How does a protein grip a surface where greasy side chains lie among charged and polar ones? Burying the former is rewarding, but stripping water from the latter has a price. That is the problem on this DUF5615 domain-containing protein from Alphaproteobacteria, where the site spans helices, strands and loops, and our binder is a nanobody. Nothing here comes from a binding measurement: every structure and every effect is a prediction.

The target sequence is: MKFLIDANLPDQLTREFVDAGHECTHVETILPRYSPDTTIARIANETGAVVVSRDSDYAQFSRDGLLTAPLIWVRLGNLRRAALAAAIRSRLPAIINSIEAGERIIVIR

The starting nanobody is: QVQLQESGGGLVQAGGSLRLSCAASGQTDSINSMGWFRQAPGKEREFVALIIFVLDYPYYADSVQGRFTISRDNAETTVYLQMNSLKPEDTAVYYCAAWVPSDDSDHTGITYWGQGTQVTVSS

Folding the sequences together gives this model.
């Protein structure tokens, strides 16, 4: 499975997805800085990549049909990078199962 | 460090074609994507096209979709921009760019830029 980590999340998260056997890329390593969210949504739709973001704009894009790829919407509080990574790692099997079951928006709290 | 060298710019009549090349040198194994921006006199630099190596995915600005094609040489870190059906509004300096992950844990990525190549489309 392919994942795109949005700019509002640390690149460190890519390791959690890669360690679980998935492809994962942080958007700031492949795109111009401040690329529009609509650009990221288009790439995700066309490549089949799952968007991982804190930004509620992607949830709205999914509801409006502008984002057709799955969304992992991170709504965890102000966690340090290591705690955030651990929170994602522990939830990742359930997240993958939800995506495979056809869930479009997976909210992480 | 990455160095980028553009070539292939020039003067062409409207409706014509040009092919730009950008050769990367230095620490090229770490490049995740390469692409093109352009800047016309008195305007801000604007995105044209890029190819994301890890996704094998070309992405274009709407203004060039269907007329321009980005490609790469897998044996060398070189990207090409085939520009067809050129219009006077395509006149600009075209800059090559490369995106590289930072090895600094406090930075995510670094963008390298070429010096630019002039494209002039006469009516």
């Amino acid at each position: 499975m392919k994942f795109l980590i949005d700019a509002n999340l640390p690149d460190q998260l890519t390791r959690e997805f890669v360690d679980a056997g998935h492809e994962c890329t942080h958007v700031e390593t492949i795109l111009p800085r401040y690329s529009p969210d609509t650009t990221i949504a288009r790439i995700a739709n066309e490549t089949g990549a799952v968007v991982v973001s804190r930004d509620s704009d992607y949830a709205q894009f999914s509801r409006d049909g502008l984002l057709t790829a799955p969304l992992i919407w991170v709504r965890l509080g102000n966690l340090r990078r290591a705690a955030l990574a651990a929170a994602i790692r522990s939830r990742l099997p359930a997240i993958i199962n939800s995506i495979e079951a056809g869930e479009r928006i997976i909210v992480i709290r | 460090q990455v160095q980028l060298q553009e070539s292939g710019g020039g003067l062409v009549q409207a409706g014509g074609s040009l092919r730009l090349s950008c050769a990367a040198s230095g620490q090229t194994d770490s490049i995740n994507s390469m692409g093109w921006f352009r800047q016309a006199p008195g305007k801000e630099r604007e995105f044209v096209a890029l190819i994301i190596f890890v996704l094998d995915y070309p992405y274009y600005a709407d203004s060039v979709q269907g007329r321009f094609t980005i490609s790469r040489d897998n044996a060398e870190t070189t990207v090409y921009l085939q520009m067809n059906s050129l219009k006077p509004e395509d006149t600009a300096v075209y800059y090559c760019a490369a995106w590289v992950p930072s090895d600094d844990s406090d930075h995510t990525g670094i963008t390298y830029w070429g010096q630019g190549t002039q494209v002039t489309v006469s009516s």

Residues are numbered sequentially along each chain, not by an antibody scheme. Substitutions are always in the nanobody, and each mutant is made from the running best and compared with it.

What happens if V100G removes a side chain from CDR3? The modelled interface improves. Valine only grazes target T29, as does glycine, and hydrogen bonds from binder W99 to the backbone of target L31 and from binder S105 to target R81 disappear. The contacts do not explain the gain, though glycine may let the loop bend more comfortably. V100G is carried forward.

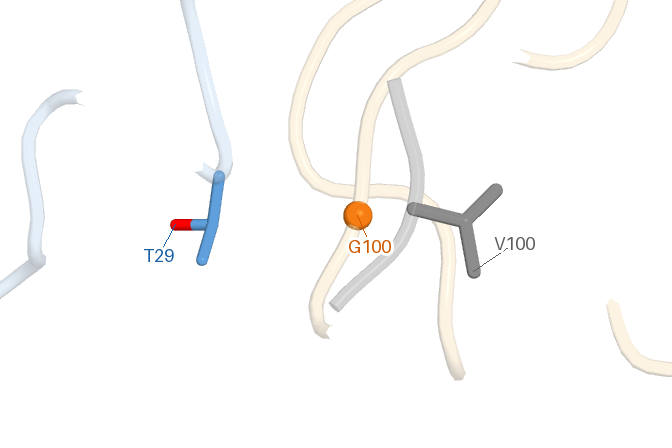
V100G beside target T29, with the old side chain gray, the new one orange and target residues blue. Here and below, any dashes link polar atoms that lie close in one sampled model; some don't hold up in repeat predictions, and the text doesn't count them.

What about Y59R in CDR2, together with the reversal G100V? The mutant ranks far lower. Binder Y59 had hydrogen bonded to target T39 and rested against T39 and R42; now no reliable binding mode emerges. An arginine beside target R42 could be repelled, but we have also undone the glycine, so the blame cannot be assigned.

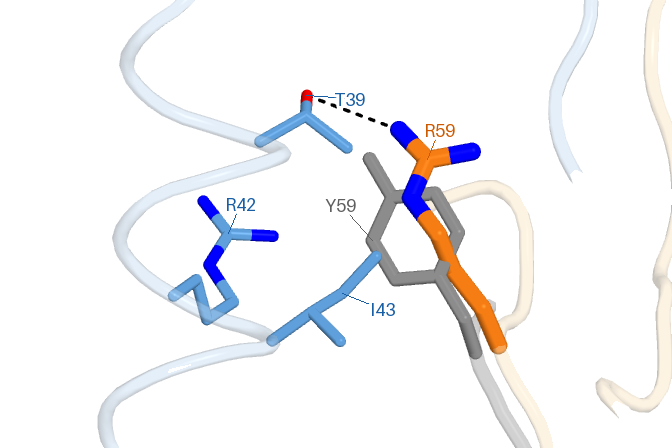
Y59R near target T39, R42 and I43.

How do S33N in CDR1 and H107G in CDR3 fare? They are predicted to impair binding severely, leaving the nanobody's placement uncertain. Binder S33 sits against target I30 and hydrogen bonds to its backbone, while H107 merely brushes target R33. Asparagine may not fit where the small serine does, although the glycine could also unsettle CDR3.

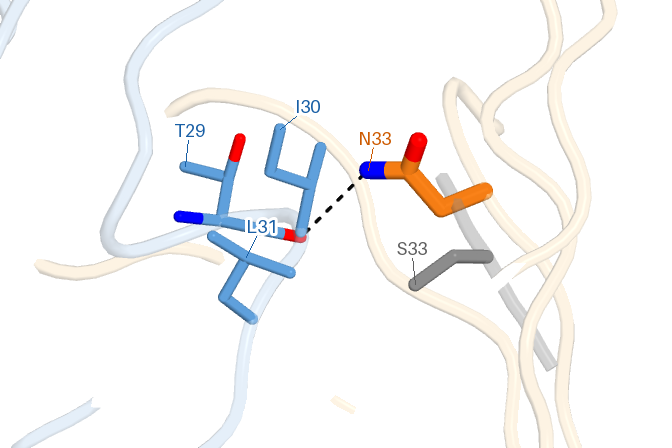
S33N near target T29, I30 and L31.

Suppose Y59R is paired with G100D? The modelled interface deteriorates sharply, again with no dependable arrangement. The tyrosine's bond to target T39 is given up, and a charge replaces the glycine next to target T29. Both Y59R mutants also change position 100, so neither tests arginine alone.

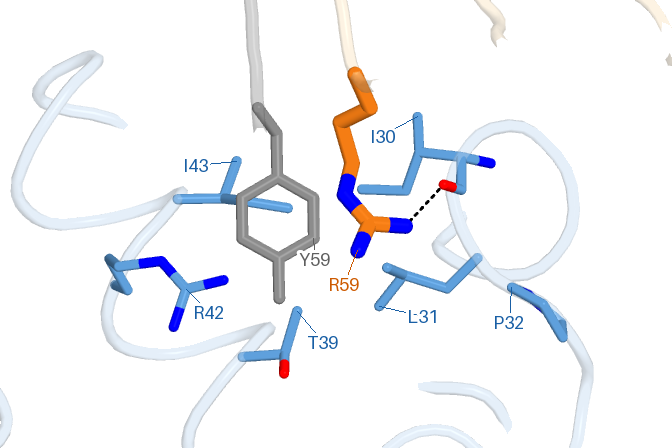
Y59R with target I30, L31, P32, T39, R42 and I43.

And if we combine S33D with Y59V? This ranks much lower, and the complex cannot be modelled with confidence. Aspartate normally cannot donate a hydrogen bond to the backbone of target I30 as a serine hydroxyl can, and valine is probably too short to reach target T39 and R42. Either could be responsible.

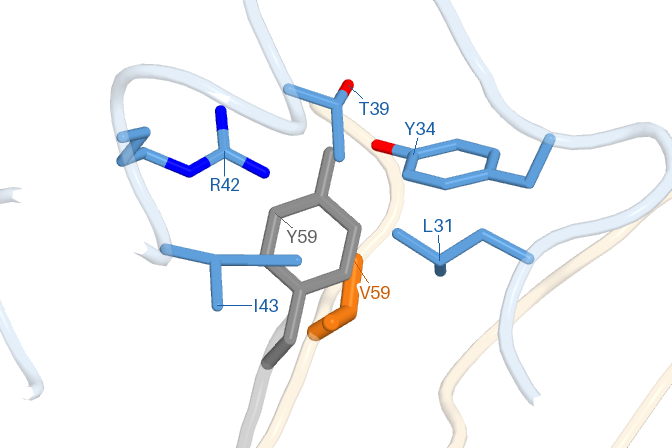
Y59V with target L31, Y34, T39, R42 and I43.

What do W99F and T108V, both in CDR3, do? The pair is predicted to improve binding. Phenylalanine covers target I30, L31 and P32 just as tryptophan did, so a smaller ring suffices on this nonpolar patch. Valine keeps threonine's shape and its contacts with target D11, H26 and E28, but gives up the hydrogen bond to E28. Binder L50 also loses touch with target L31 and P32. With no contact gained, the cause is unclear, and both substitutions enter the running best.

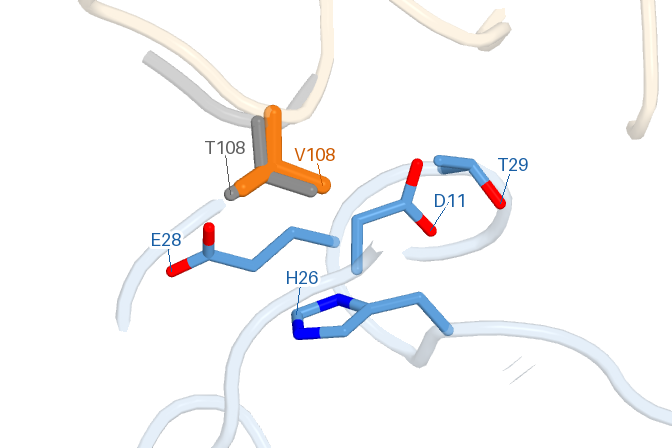
T108V against target D11, H26, E28 and T29.

Does stiffening CDR3 with S105P matter? The ranking is essentially unchanged. Neither serine nor proline makes lasting contact with the target, so the loop seems to tolerate the restriction without profiting from it. Serine stays.

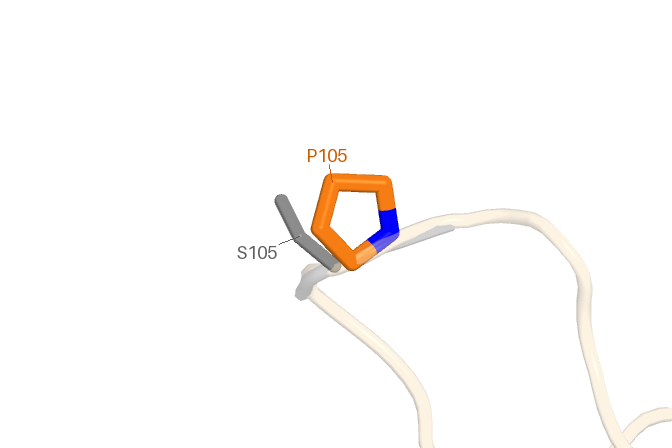
S105P, with no target residue near enough to be drawn.

What if two side chains grow, with Y57W in CDR2 and V108I in CDR3? The modelled interface deteriorates greatly. Yet tryptophan keeps tyrosine's contacts with target I43, E46 and T47, including a hydrogen bond to E46, and isoleucine still meets target D11, H26 and E28. Only the contact between binder P101 and target T29 is lost. Extra bulk may strain the fit, but the contacts hardly account for so large a fall.

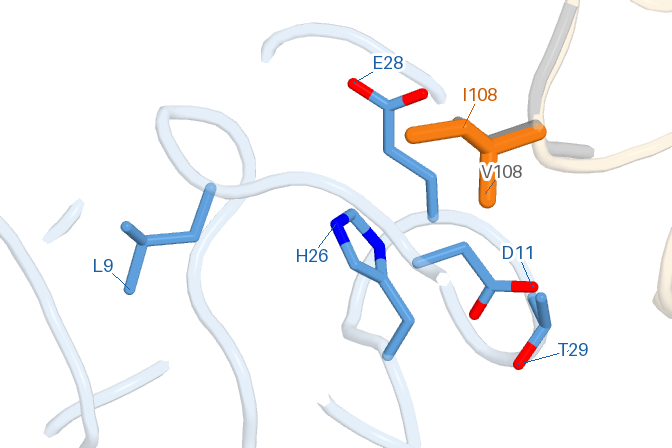
V108I among target L9, D11, H26, E28 and T29.

Where do D29S and N32Y in CDR1, with H107L in CDR3, take us? The mutant ranks about level with the running best. Binder positions 29 and 107 have no persistent partner before or after. At binder position 32, asparagine's hydrogen bonds to target T29 give way to a ring lying on T29 and I30, while binder I52 leaves target I43 and binder P101 leaves target T29. The new packing perhaps offsets the losses. None of these is kept.

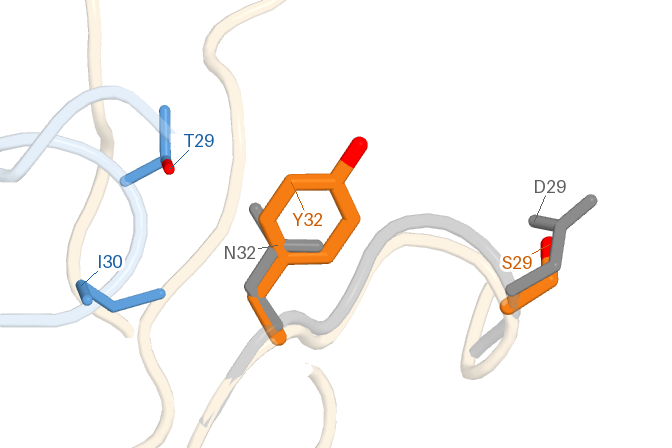
N32Y and D29S, shown with target T29 and I30.

Now consider L55N in CDR2 with P101V and G109E in CDR3: what follows? Binding is predicted to be badly impaired, and no trustworthy complex forms. Each substitution has a plausible cost. Asparagine replaces a nonpolar contact with target T47, valine removes the rigid proline resting on target T29, and glutamate brings negative charge toward target E28. This mutant cannot separate them.

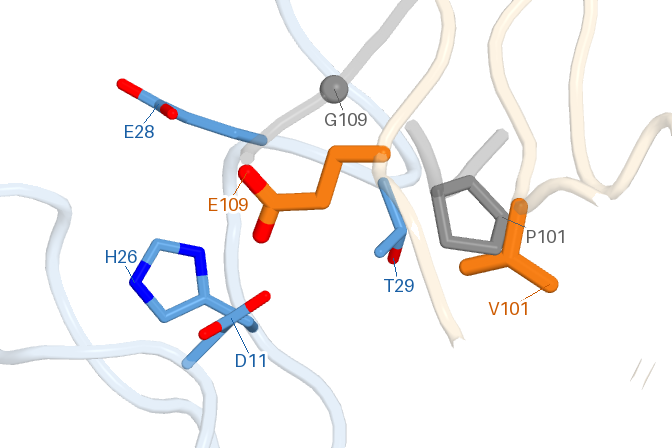
G109E and P101V near target D11, H26, E28 and T29.

What does Y57G do on its own? It ranks lower. The tyrosine lay on target I43, E46 and T47 and hydrogen bonded to E46, whereas glycine holds none of them. Other residues adjust: binder L50 reaches target L31, L55 reaches K2, and Y59 reaches I43. However, binder Y59 loses its bond to target T39, and N32 its bond to the T29 backbone. The adjustments apparently cannot make up for emptying this position.

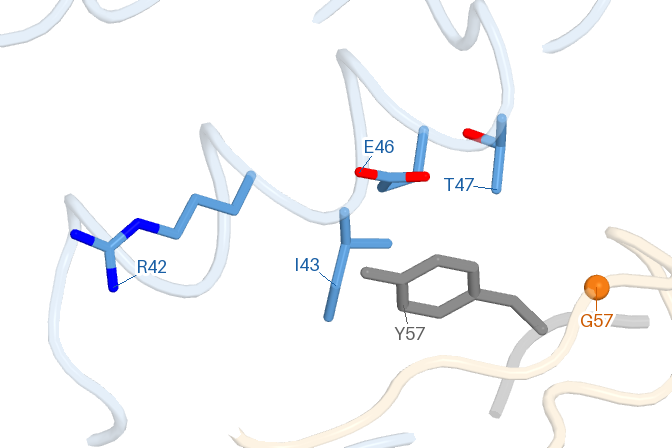
Y57G beside target R42, I43, E46 and T47.

How is a ring received in CDR2 with I52F? The modelled interface deteriorates. Phenylalanine adds target L31 to isoleucine's partners, I30 and I43, and binder L55 gains target K2. But binder V54 lifts off target T25, Y57 leaves I43, and N32 loses its bond to the T29 backbone. The ring probably makes room by displacing its neighbours, so a local gain can be a net loss.

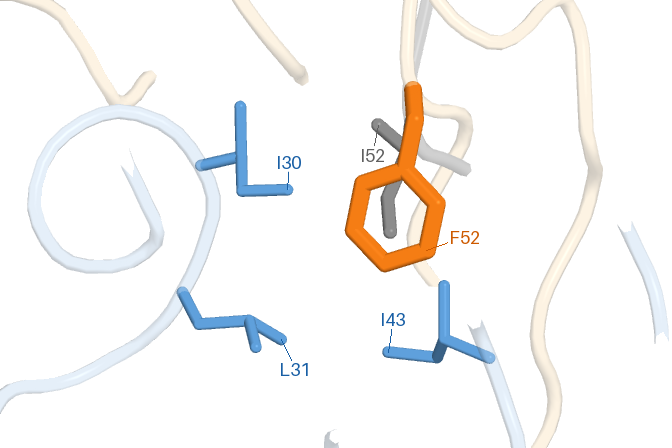
I52F against target I30, L31 and I43.

What comes of V54T in CDR2 with F99V and G100S in CDR3? Together they are predicted to impair binding. Threonine loses valine's hold on target T25. At position 99, valine still touches target I30, L31 and P32 and adds T29, while binder T111 picks up P32. In the running best, G100 has come to form a backbone-to-backbone hydrogen bond with target T29; serine only skims E28 and T29. Binder Y59 also loses its bond to target T39. These losses plausibly outweigh the additions, though no substitution is isolated.

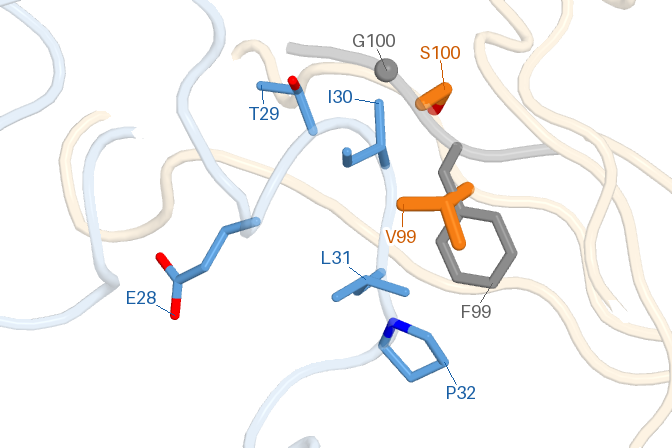
F99V and G100S along target E28, T29, I30, L31 and P32.

What about the longer side chains of V54L in CDR2 and G109R in CDR3? Predicted binding holds roughly steady. Leucine extends from target T25 to E23 and C24. Arginine lies along target E28 and T29 and hydrogen bonds to the L31 backbone, while binder F47 and L50 meet target P32. In exchange, binder N32 loses its bond to the T29 backbone, Y59 its bond to T39, and V108 its contact with D11. The trade seems even, and the running best stands.

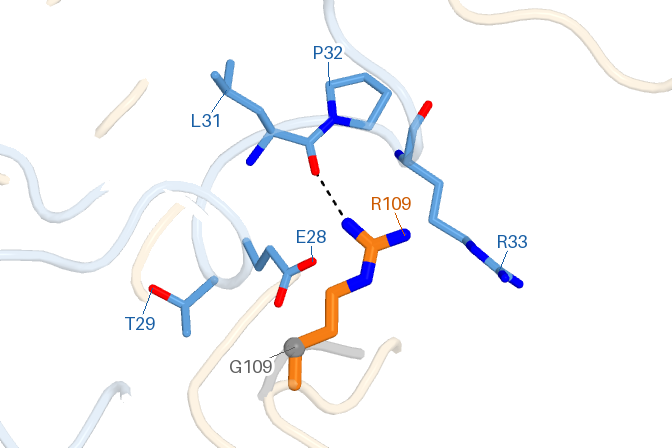
G109R beside target E28, T29, L31, P32 and R33.

What if CDR2 takes L55F, Y57T and Y59L at once? The mutant ranks higher. Where leucine touched only target T47, F55 spreads over K2, E23, T25, T47 and A49; a flat ring can lie on the carbon-rich stems of even charged residues. T57 retains only target T47, and L59 leaves T39 and R42 to take over I43 and E46. Binder V54 gains target E23, while I52 loses I43 and N32 its bond to the T29 backbone. Both tyrosine hydrogen bonds are gone, so redistributed packing likely explains the gain. The credit belongs to the set, and all three are carried forward.

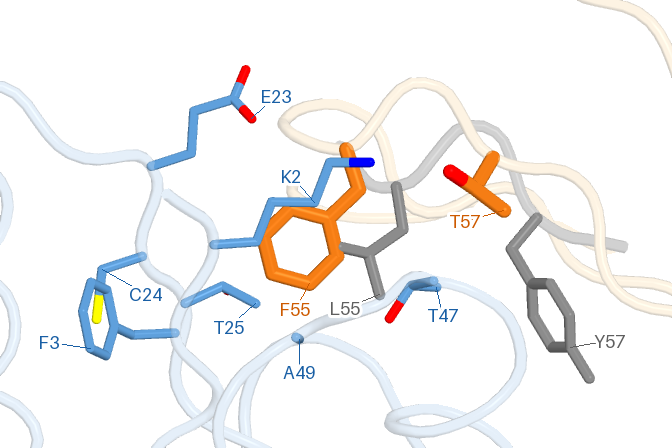
L55F and Y57T with target K2, F3, E23, C24, T25, T47 and A49.

How do L50F in CDR2 and G109A in CDR3 compare? The modelled interface deteriorates markedly. Both firm up faint contacts, phenylalanine with target I30 and alanine with E28 and T29, but binder V108 comes away from target D11 and H26. One or both may wedge CDR3 out of place. Since position 109 accepted arginine in another combination, we cannot simply say it lacks room.

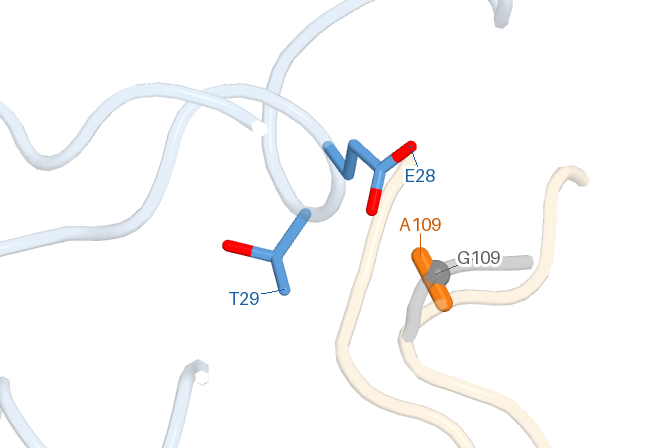
G109A beside target E28 and T29.

What does G100D do by itself? It ranks far lower. Glycine's backbone hydrogen bond with target T29 is lost, and aspartate scarcely touches that residue. Mutants putting valine or serine here also ranked lower, which suggests that the loop needs glycine's small size or backbone freedom. Nearby target E28 may add repulsion for aspartate.

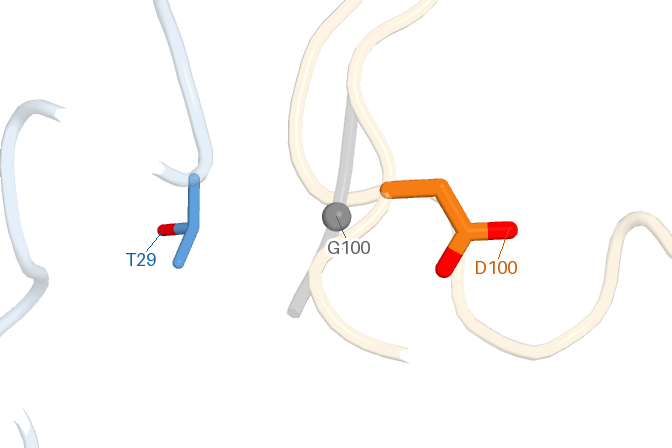
G100D beside target T29.

And I52P and F55L in CDR2, with F99Y in CDR3? The prediction is greatly impaired binding, with no credible docked structure. Proline may distort the backbone where isoleucine met target I30, leucine gives up the broad ring around target T25 and T47, and tyrosine brings a hydroxyl to the nonpolar I30, L31 and P32. Their separate costs remain unknown.

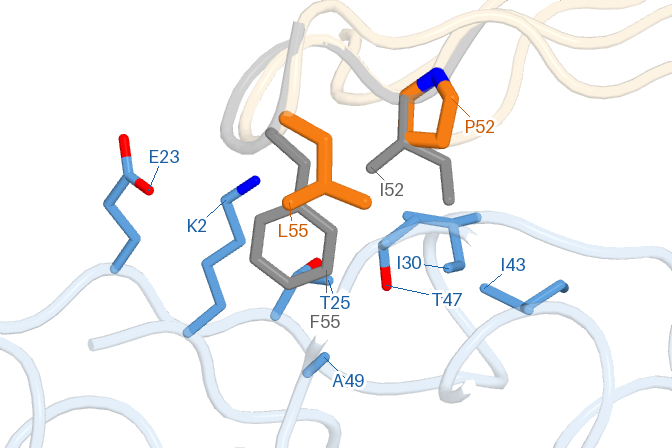
F55L and I52P, laid onto the earlier design's pose, with target K2, E23, T25, I30, I43, T47 and A49.

The best design overall therefore carries L55F, Y57T, Y59L, W99F, V100G and T108V. It ranks far higher than the start, and its interface is confidently predicted.

Its sequence is: QVQLQESGGGLVQAGGSLRLSCAASGQTDSINSMGWFRQAPGKEREFVALIIFVFDTPLYADSVQGRFTISRDNAETTVYLQMNSLKPEDTAVYYCAAFGPSDDSDHVGITYWGQGTQVTVSS

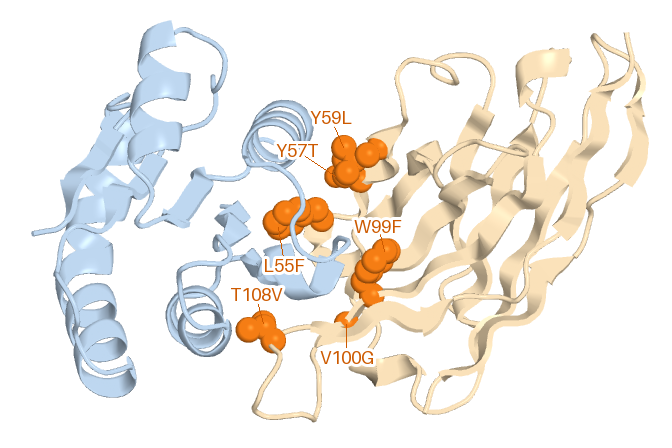
The final complex, with the target pale blue, the nanobody pale orange and the side chains that differ from the start as orange spheres.

So what does this target want? The predictions favor close cover of target T29 through P32. Glycine at binder position 100 allows a backbone bond to T29, with P101 alongside. Binder F99, I52 and framework F37 supply nonpolar packing, while the small polar N32 and S33 hydrogen bond to target T29 and I30. A compact V108 suits target D11, H26 and E28.

Across the target's strands and adjoining helix, they favor binder V54 and an aromatic F55 around target T25, combined with T57 on T47 and L59 on I43 and E46. At the edge, framework D62 forms a salt bridge with target R42, which also bonds to the backbone of binder Y60, though neither position was varied.

They disfavor a side chain at binder position 100, a ring at 52, and glycine at 57. With less certainty, because these came in combinations, they argue against replacing S33, placing arginine at 59, or enlarging 57 and 108 together. Above all, they favor side chains that fit without pushing their neighbours off the target.